# Mutating a nanobody against acyl-CoA thioesterase

The target was acyl-CoA thioesterase: MNLEEKIQNSETHVFKVVFPKITNHHNTMFGGTVMEMMDEVAFMTATRFSRKRIVTVSSDKIDFKKPIPSGTLVELIGSIKHVGNTSVKVHVDIFTEKMYQEGRDLAVSGEFTLVSVDENGKPVSIK

The starting nanobody, numbered sequentially along its chain rather than by an antibody scheme, was: QVQLQESGGGLVQPGGSLRLSCAASGFTFSASFMSWVRQAPGEGREWVSSIVAKNGNAYYADSVKGRFTIARDNVKNTLYLLMDSLKSDDTAVYYCARVDLEGDEPYSSWGQGTQVTVSS

Co-folded model of the target and the binder:
Amino acid sequence: MNLEEKIQNSETHVFKVVFPKITNHHNTMFGGTVMEMMDEVAFMTATRFSRKRIVTVSSDKIDFKKPIPSGTLVELIGSIKHVGNTSVKVHVDIFTEKMYQEGRDLAVSGEFTLVSVDENGKPVSIK
Amino acid sequence: QVQLQESGGGLVQPGGSLRLSCAASGFTFSASFMSWVRQAPGEGREWVSSIVAKNGNAYYADSVKGRFTIARDNVKNTLYLLMDSLKSDDTAVYYCARVDLEGDEPYSSWGQGTQVTVSS
Repeated sequence: MNLEEKIQNSETHVFKVVFPKITNHHNTMFGGTVMEMMDEVAFMTATRFSRKRIVTVSSDKIDFKKPIPSGTLVELIGSIKHVGNTSVKVHVDIFTEKMYQEGRDLAVSGEFTLVSVDENGKPVSIK
Repeated sequence: QVQLQESGGGLVQPGGSLRLSCAASGFTFSASFMSWVRQAPGEGREWVSSIVAKNGNAYYADSVKGRFTIARDNVKNTLYLLMDSLKSDDTAVYYCARVDLEGDEPYSSWGQGTQVTVSS
């Protein structure tokens, strides 16, 4: 499988419902929970691309465009945007969607840097 | 310009301890994936330890687990290696290195190294 095919096949879609227990007193999702979910999707995307052990090193360009209300559907989409020697950059979008109406809005986007490692945590080639 | 400056090496007896430091500048240290790598005379480079910026998770080669501790201070932009129970096999030049998160090399930056010599 060539590099472009591996990138395409690694694209990851996760759907969730936003329940009140993960929202603040304004009935929107906690920012920390948003980051955790995005990191998880980035991890899955990098793992499906490489089939190597992966650690998240950093996040950048996180843009909270809209709050994520309780009672909505969310779709997280992770996609590979760059492949280095030992690392990948994964772009993660979160779309919100109302339960009973068509359409979705981009609520959050960000970029995650992840590194492939061996059993001990030594940085190794991801290719 | 990226700079990494190691210090704290020296001569120590077997069973002794040392603390290595690496002063970093010219990049966002708090977002970096940092490693210690050593090179004994006549040998290739050996990965020793790494520490992740995001959550501070640390990783160690089997040869140093339980004896060495990697740490970072993101306020002082300094990487540390605390070495306990030193053995003659730990004699090497120790390098601070930044994992390449962008390009085609395993490491994007290296320090000049600091000598650690363990002998009686």

All structures and effects on binding described here were predicted by computation, not measured.

Design 1. We begin with two binder mutations, K54L in CDR2 and P106E in CDR3. K54 had a salt bridge to target D39, lay against T56 and shared a backbone hydrogen bond with V57, while P106 grazed target N85 and T86. In the prediction, the change seemed to help, and both mutations were kept. L54 retained the T56 and V57 contacts without the salt bridge, E106 only brushed the target, and binder D104 lost a hydrogen bond to target N85. The salt bridge appeared dispensable, but these contacts did not explain the gain.

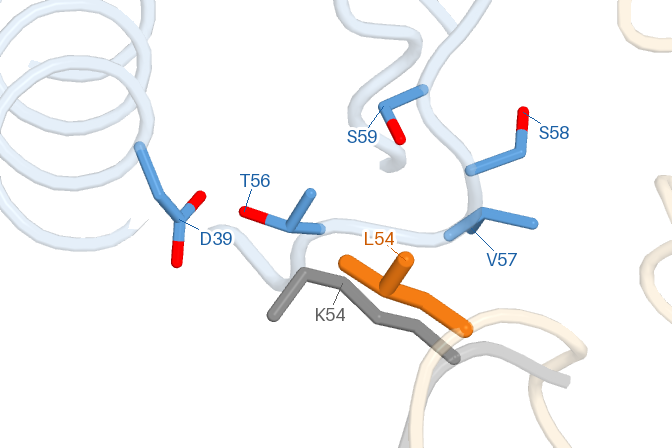
K54L beside target D39, T56 and V57, with the old side chain gray, the new one orange and target residues blue. The close-ups each come from a single predicted structure, whose polar contacts are dashed; some don't hold up in repeat predictions, and the text doesn't count them.

Design 2. Next came S32K with L101Y. Binder S32 lightly touched target V57, while L101 rested on target T113 and made a backbone hydrogen bond to S87. Following these mutations, the binder was predicted to bind far less tightly than the best design so far. No reliable bound arrangement emerged. Both side chains had grown, so crowding was plausible at either site.

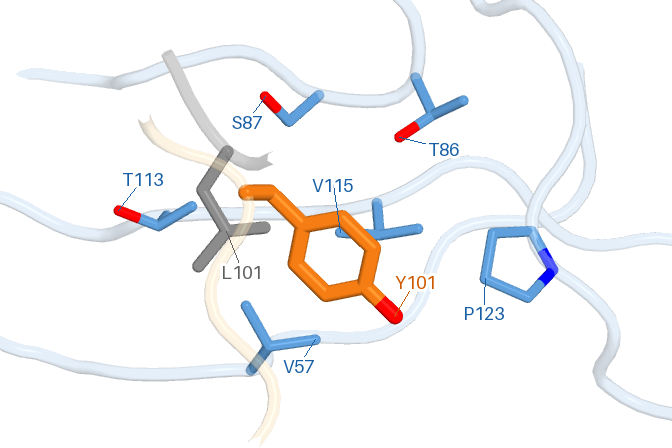
L101Y among target V57, S87, T113 and V115.

Design 3. E102D and S108A both lay in CDR3. E102 had a backbone hydrogen bond to target H82 and a salt bridge to K89, whereas S108 had no lasting contact. When binding was modelled, the result was rough parity with the best design so far, and neither mutation was kept. D102 made both of the old interactions, and A108 stayed off the interface. The shorter acid could apparently still reach the lysine.

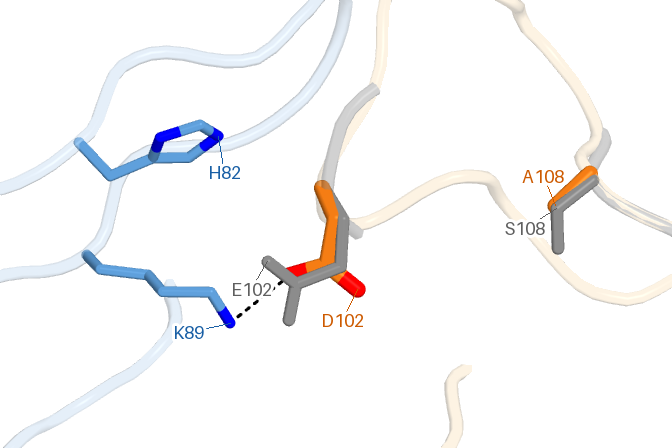
E102D and S108A, shown with target H82 and K89.

Design 4. F33M changed a single CDR1 residue, whose ring lay against target V57, V115 and P123. Incorporating it was predicted to boost affinity, and this became the best design so far. M33 kept V57 and V115 but eased away from P123, while binder Y59 gained contact with target V55. A flexible, nonpolar methionine may have fitted this valine-rich surface better than a rigid ring.

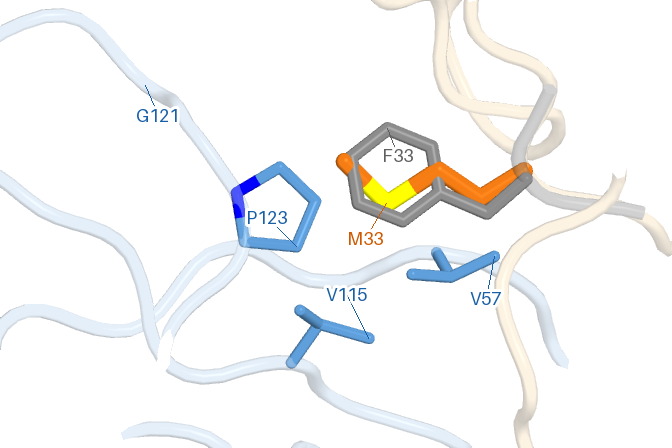
F33M with target V57, V115, G121 and P123.

Design 5. Here S32R accompanied V99I. Binder S32 skimmed target V57, and V99 in CDR3 sat against target P123. The short version from the prediction: likely much worse binding, so the pair was dropped. The binder could not be placed with confidence. As in design 2, a long positive side chain at position 32 was a suspect, although this pair alone could not separate it from the larger residue at 99.

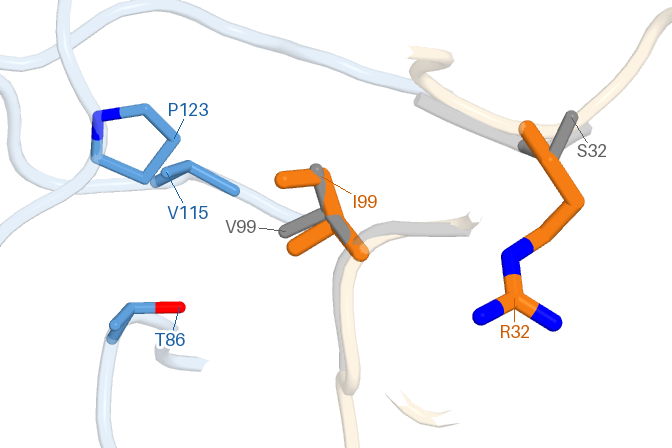
V99I and S32R, shown with target T86, V115 and P123.

Design 6. L54N and E106W revisited the first two positions. L54 leaned on target T56 and S58 and paired its backbone with V57, while E106 brushed target N85, T86 and P123. The change seemed to hurt predicted binding badly, and it was discarded. With no trustworthy complex to inspect, the cause remained open. Asparagine may have given up useful packing, or tryptophan may have been too large beside the target's loops.

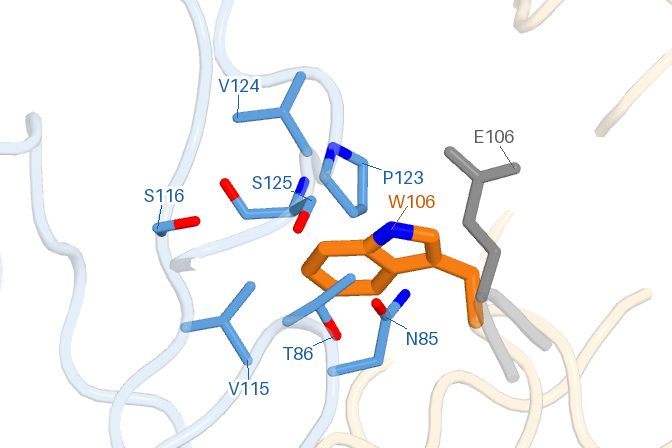
E106W laid onto the earlier design's pose, near target N85, T86, P123 and V124.

Design 7. S35D was combined with L101Q. Binder S35 just reached target P123, and L101 nestled against target V57 and T113 while making its backbone hydrogen bond to S87. Following these mutations, the binder was expected to hold the target much more weakly than the best design so far. Its position on the target was uncertain. Both mutations put more polar groups near nonpolar target atoms, where shedding water could have been costly, and either might have been responsible.

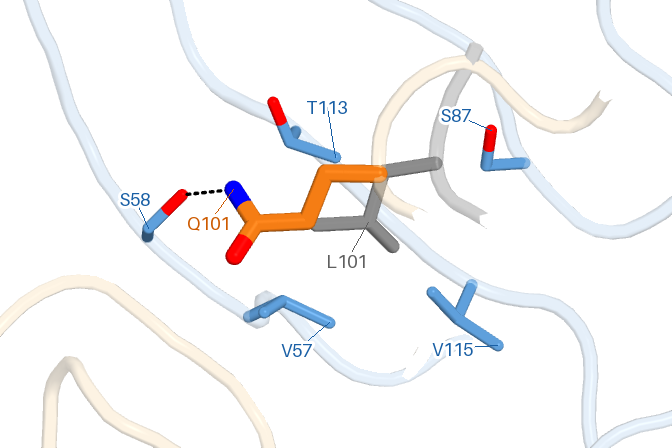
L101Q with target V57, S87, T113 and V115.

Design 8. V52W and A53Y altered neighbors in CDR2. Both original residues engaged target V57, V52 through packing and A53 through a hydrogen bond between backbones. The computed result for binding was a large loss relative to the best design so far, with no dependable placement of the binder. Backbone pairing needs the chains to come close, and one or both aromatic rings probably obstructed that approach.

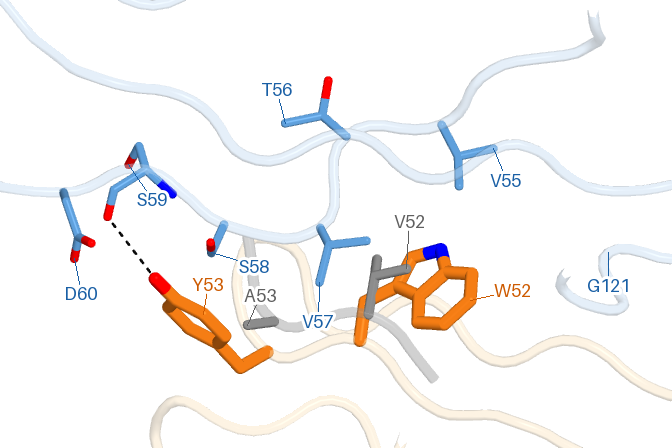
V52W and A53Y beside target residues V55 through D60.

Design 9. V52F and L54V stayed in the same loop. V52 pressed on target V57, and L54 contacted target T56 and S58 while bonding to the V57 backbone. Incorporating the pair was predicted to reduce affinity sharply, so design 4 remained the best design so far. No convincing complex was obtained. A second loss involving an aromatic residue at 52 suggested limited room there, though valine's branching close to the backbone at 54 could also have mattered.

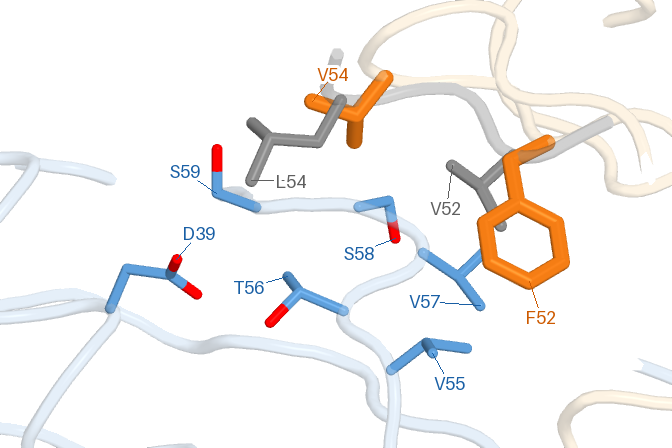
L54V and V52F with target D39, T56, V57 and S58.

Design 10. S30N came with L54R. Binder S30 had no persistent contact, while L54 still lay on target T56 and S58 and bonded to the V57 backbone. In short, the prediction was likely better binding, and both mutations were carried forward. N30 stayed off the interface, and R54 only grazed target V57, S58 and S59. Elsewhere, binder M33 gained packing against target V55 and P123, and V99 against target V115, while A53 lost its bond to target V57 and Y59 its contact with target V55. The binder may have settled more snugly on the nonpolar patch, but neither mutation could be credited alone.

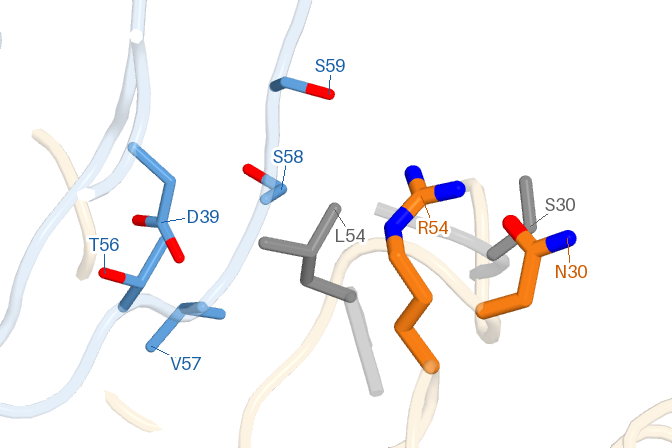
L54R and S30N, shown with target D39, T56, V57, S58 and S59.

Design 11. L101D was made on its own. The leucine had covered target V57 and T113 and formed a backbone hydrogen bond to S87. The change seemed to hurt modelled binding severely and was not kept. D101 made only glancing contacts, binder M33 lost target V55, and E102 lost its bond to target H82. New interactions did not compensate, among them a salt bridge from binder R54 to target D39 and a hydrogen bond from D100 to target T86. Position 101 most likely needed leucine's nonpolar shape, a reading that also fitted the designs carrying tyrosine and glutamine.

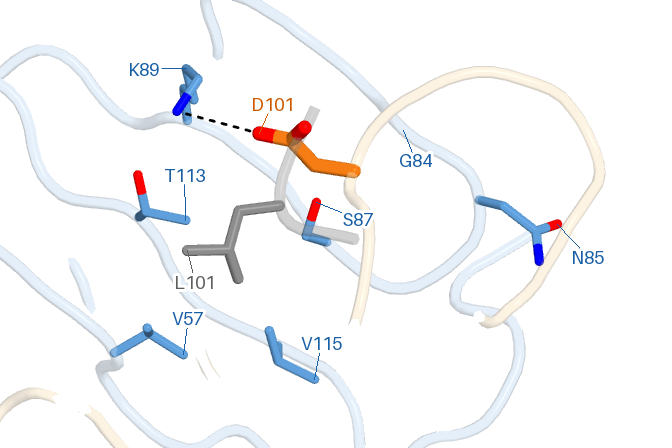
L101D among target V57, S87, K89 and T113.

Design 12. S32D and D104A added an acid to CDR1 and removed one from CDR3. S32 had barely reached target V57, and D104 only skirted target N85. Following these mutations, the binder was predicted to bind far less tightly than the best design so far. Yet D32 still brushed V57, A104 gained a backbone hydrogen bond to N85, and binder R54 gained a salt bridge to target D39 and packing against T56 and V57. The contacts did not account for the loss, although a charge at 32 was again a possible cause.

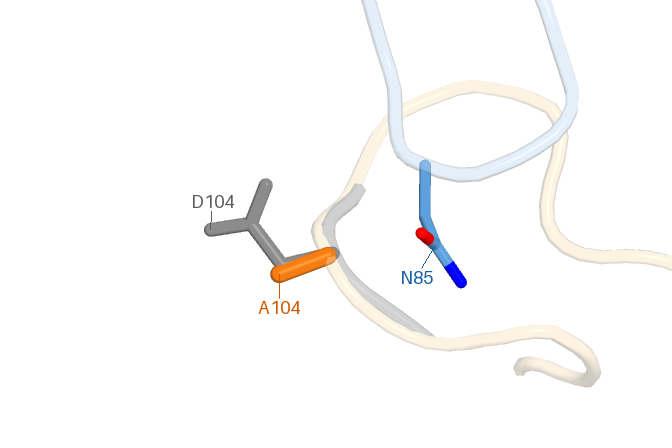
D104A beside target N85.

Design 13. S32A was paired with E102D. S32 lightly touched target V57, while E102 made its backbone hydrogen bond to target H82 and now simply rested against K89. For predicted binding, the result was about level with the best design so far, which stayed in place. A32 touched V57 just as lightly, and D102 kept the H82 bond while forming a salt bridge with K89. Position 32 apparently did not need its hydroxyl, and being small and uncharged may have been enough.

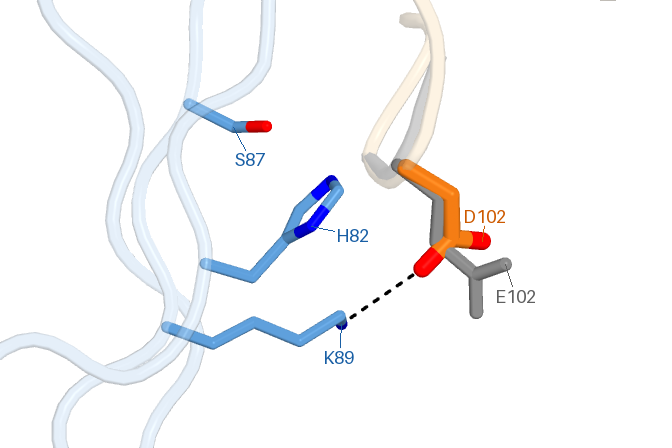
E102D with target H82, S87 and K89.

Design 14. E106L replaced a CDR3 glutamate that only brushed target N85 and T86. Incorporating it was expected to reduce affinity, and the glutamate stayed. L106 settled against target T86 and V124, binder R54 gained hydrogen bonds to target V57 and S59, and Y59 regained target V55. However, binder M33 lost V55 and E102 lost target K89. The new packing may have shifted the binder at the expense of more useful contacts.

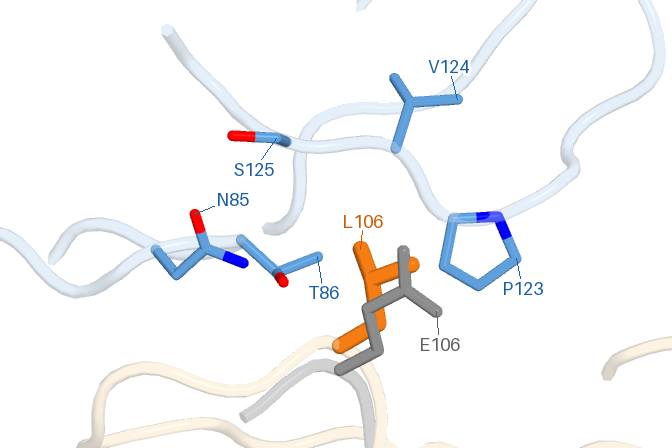
E106L near target N85, T86, P123 and V124.

Design 15. E102D was then made alone, shortening the glutamate that lay against target K89 and had a backbone hydrogen bond to H82. The short version for predicted binding: likely no change, and the mutation was not adopted. D102 preserved the H82 bond and again formed a salt bridge with K89. That bridge brought no evident benefit, perhaps because either acid already complemented the lysine's charge.

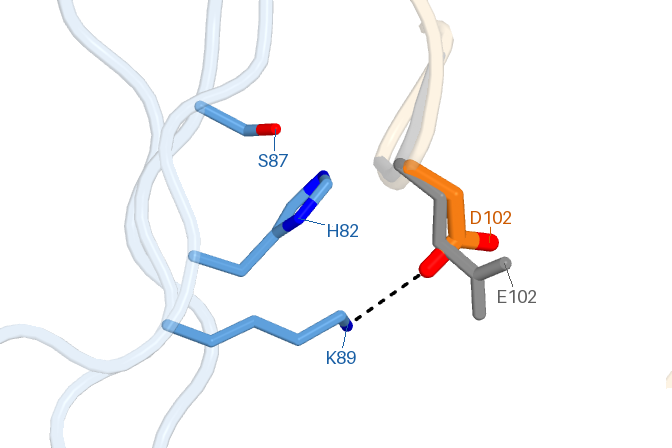
E102D beside target H82, S87 and K89.

Design 16. V99I now joined E102D. V99 sat against target V115 and P123, and E102 engaged target H82 and K89. The change seemed to do essentially nothing to computed binding, so the best design so far stood. I99 kept P123 but lost V115, binder M33 lost P123, and D102 made its familiar hydrogen bond and salt bridge. Because isoleucine was tolerated here, S32R became the likelier cause of the loss in design 5, although the two designs had different parents.

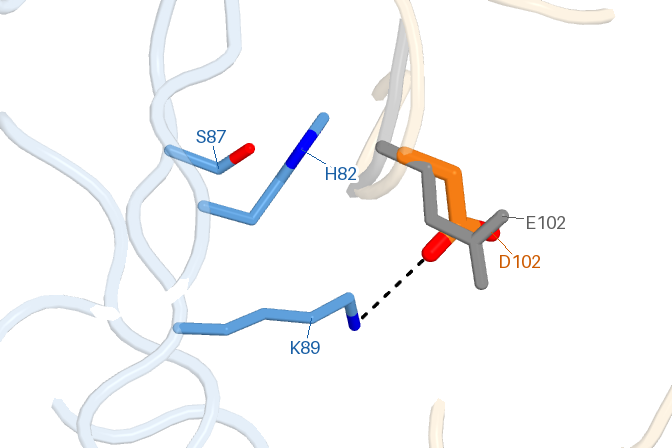
E102D, shown with target H82, S87 and K89.

Design 17. E102R reversed the charge of the binder residue that rested on target K89 and bonded to H82. Following this mutation, the binder was predicted to bind less tightly than the best design so far. R102 retained the backbone hydrogen bond but brought a positive charge close to K89, and binder M33 lost its contact with target V55. Repulsion was the likely reason, consistent with both acids serving about equally well here.

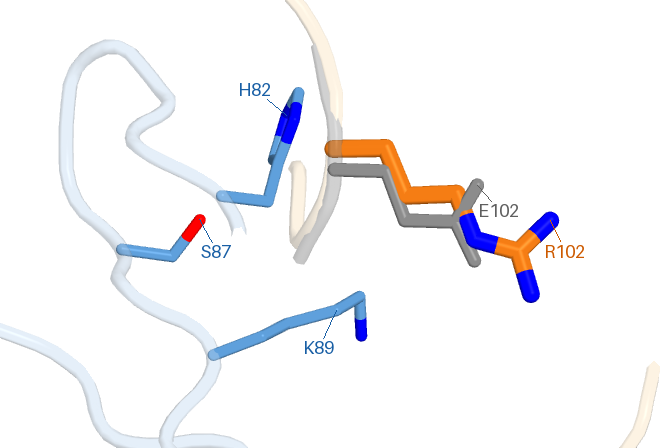
E102R with target H82, S87 and K89.

Design 18. E105D shortened a CDR3 acid that made only faint contact with target N85 and T86. When binding was modelled, the result was near parity with the best design so far, and the mutation was not kept. D105 brushed the same two residues. With so little contact, the length of this side chain probably mattered little.

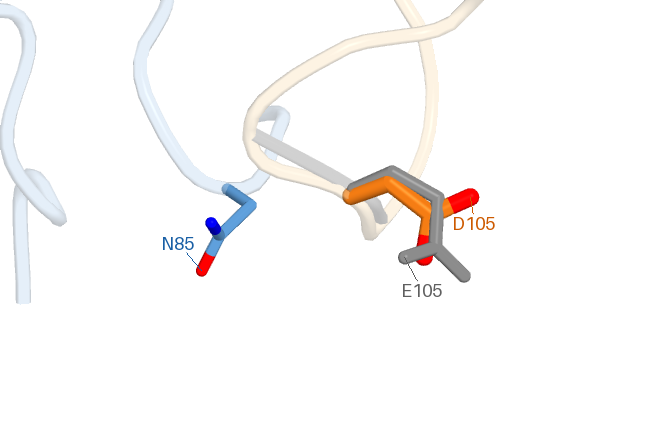
E105D beside target N85.

The best design overall was design 10, which differed from the start by S30N, F33M, K54R and P106E. It was predicted to bind far better than the starting nanobody, and its interface was modelled with confidence.

Its sequence was: QVQLQESGGGLVQPGGSLRLSCAASGFTFNASMMSWVRQAPGEGREWVSSIVARNGNAYYADSVKGRFTIARDNVKNTLYLLMDSLKSDDTAVYYCARVDLEGDEEYSSWGQGTQVTVSS

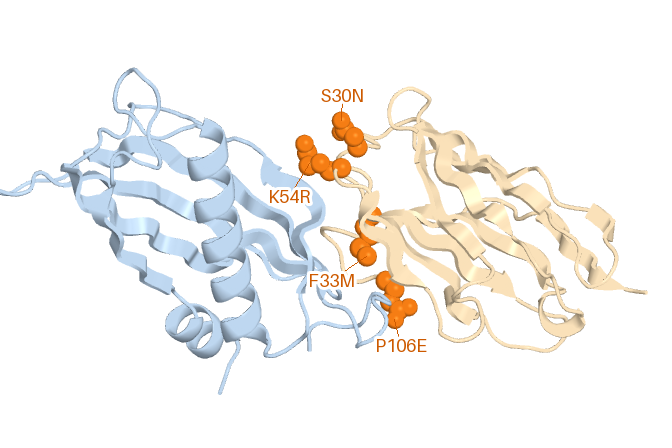
The whole final complex, with the target pale blue, the binder pale orange and the side chains that differ from the start as orange spheres.

So what did this target want from a binder? The predictions favored medium-sized nonpolar side chains over the patch formed by target V55, V57, T113, V115 and P123. Binder M33, V52, V99 and L101 covered that patch, while framework W47 lay along the target loop from N120 to P123 and Y59 met target G121. Methionine in place of phenylalanine at 33 was the only gain traced to a single mutation. Leucine was favored at 101, valine at 52 was never bettered, and either valine or isoleucine served at 99.

Beside the patch, the predictions favored an acid of either length at binder position 102, facing target K89. Backbone hydrogen bonds from binder L101, E102 and G103 to target S87, H82 and N85, respectively, tied down CDR3. Leucine and arginine at 54 each appeared in an improved design, and neither needed a salt bridge to target D39.

The predictions argued most directly against aspartate at binder position 101, arginine at 102 and leucine at 106. Less certainly, because those mutations came in pairs, they argued against charged residues at 32 and aromatic ones at 52. Added contacts did not reliably improve predicted binding, and the favored designs kept position 32 small and neutral, the nonpolar patch covered and a negative charge next to target K89.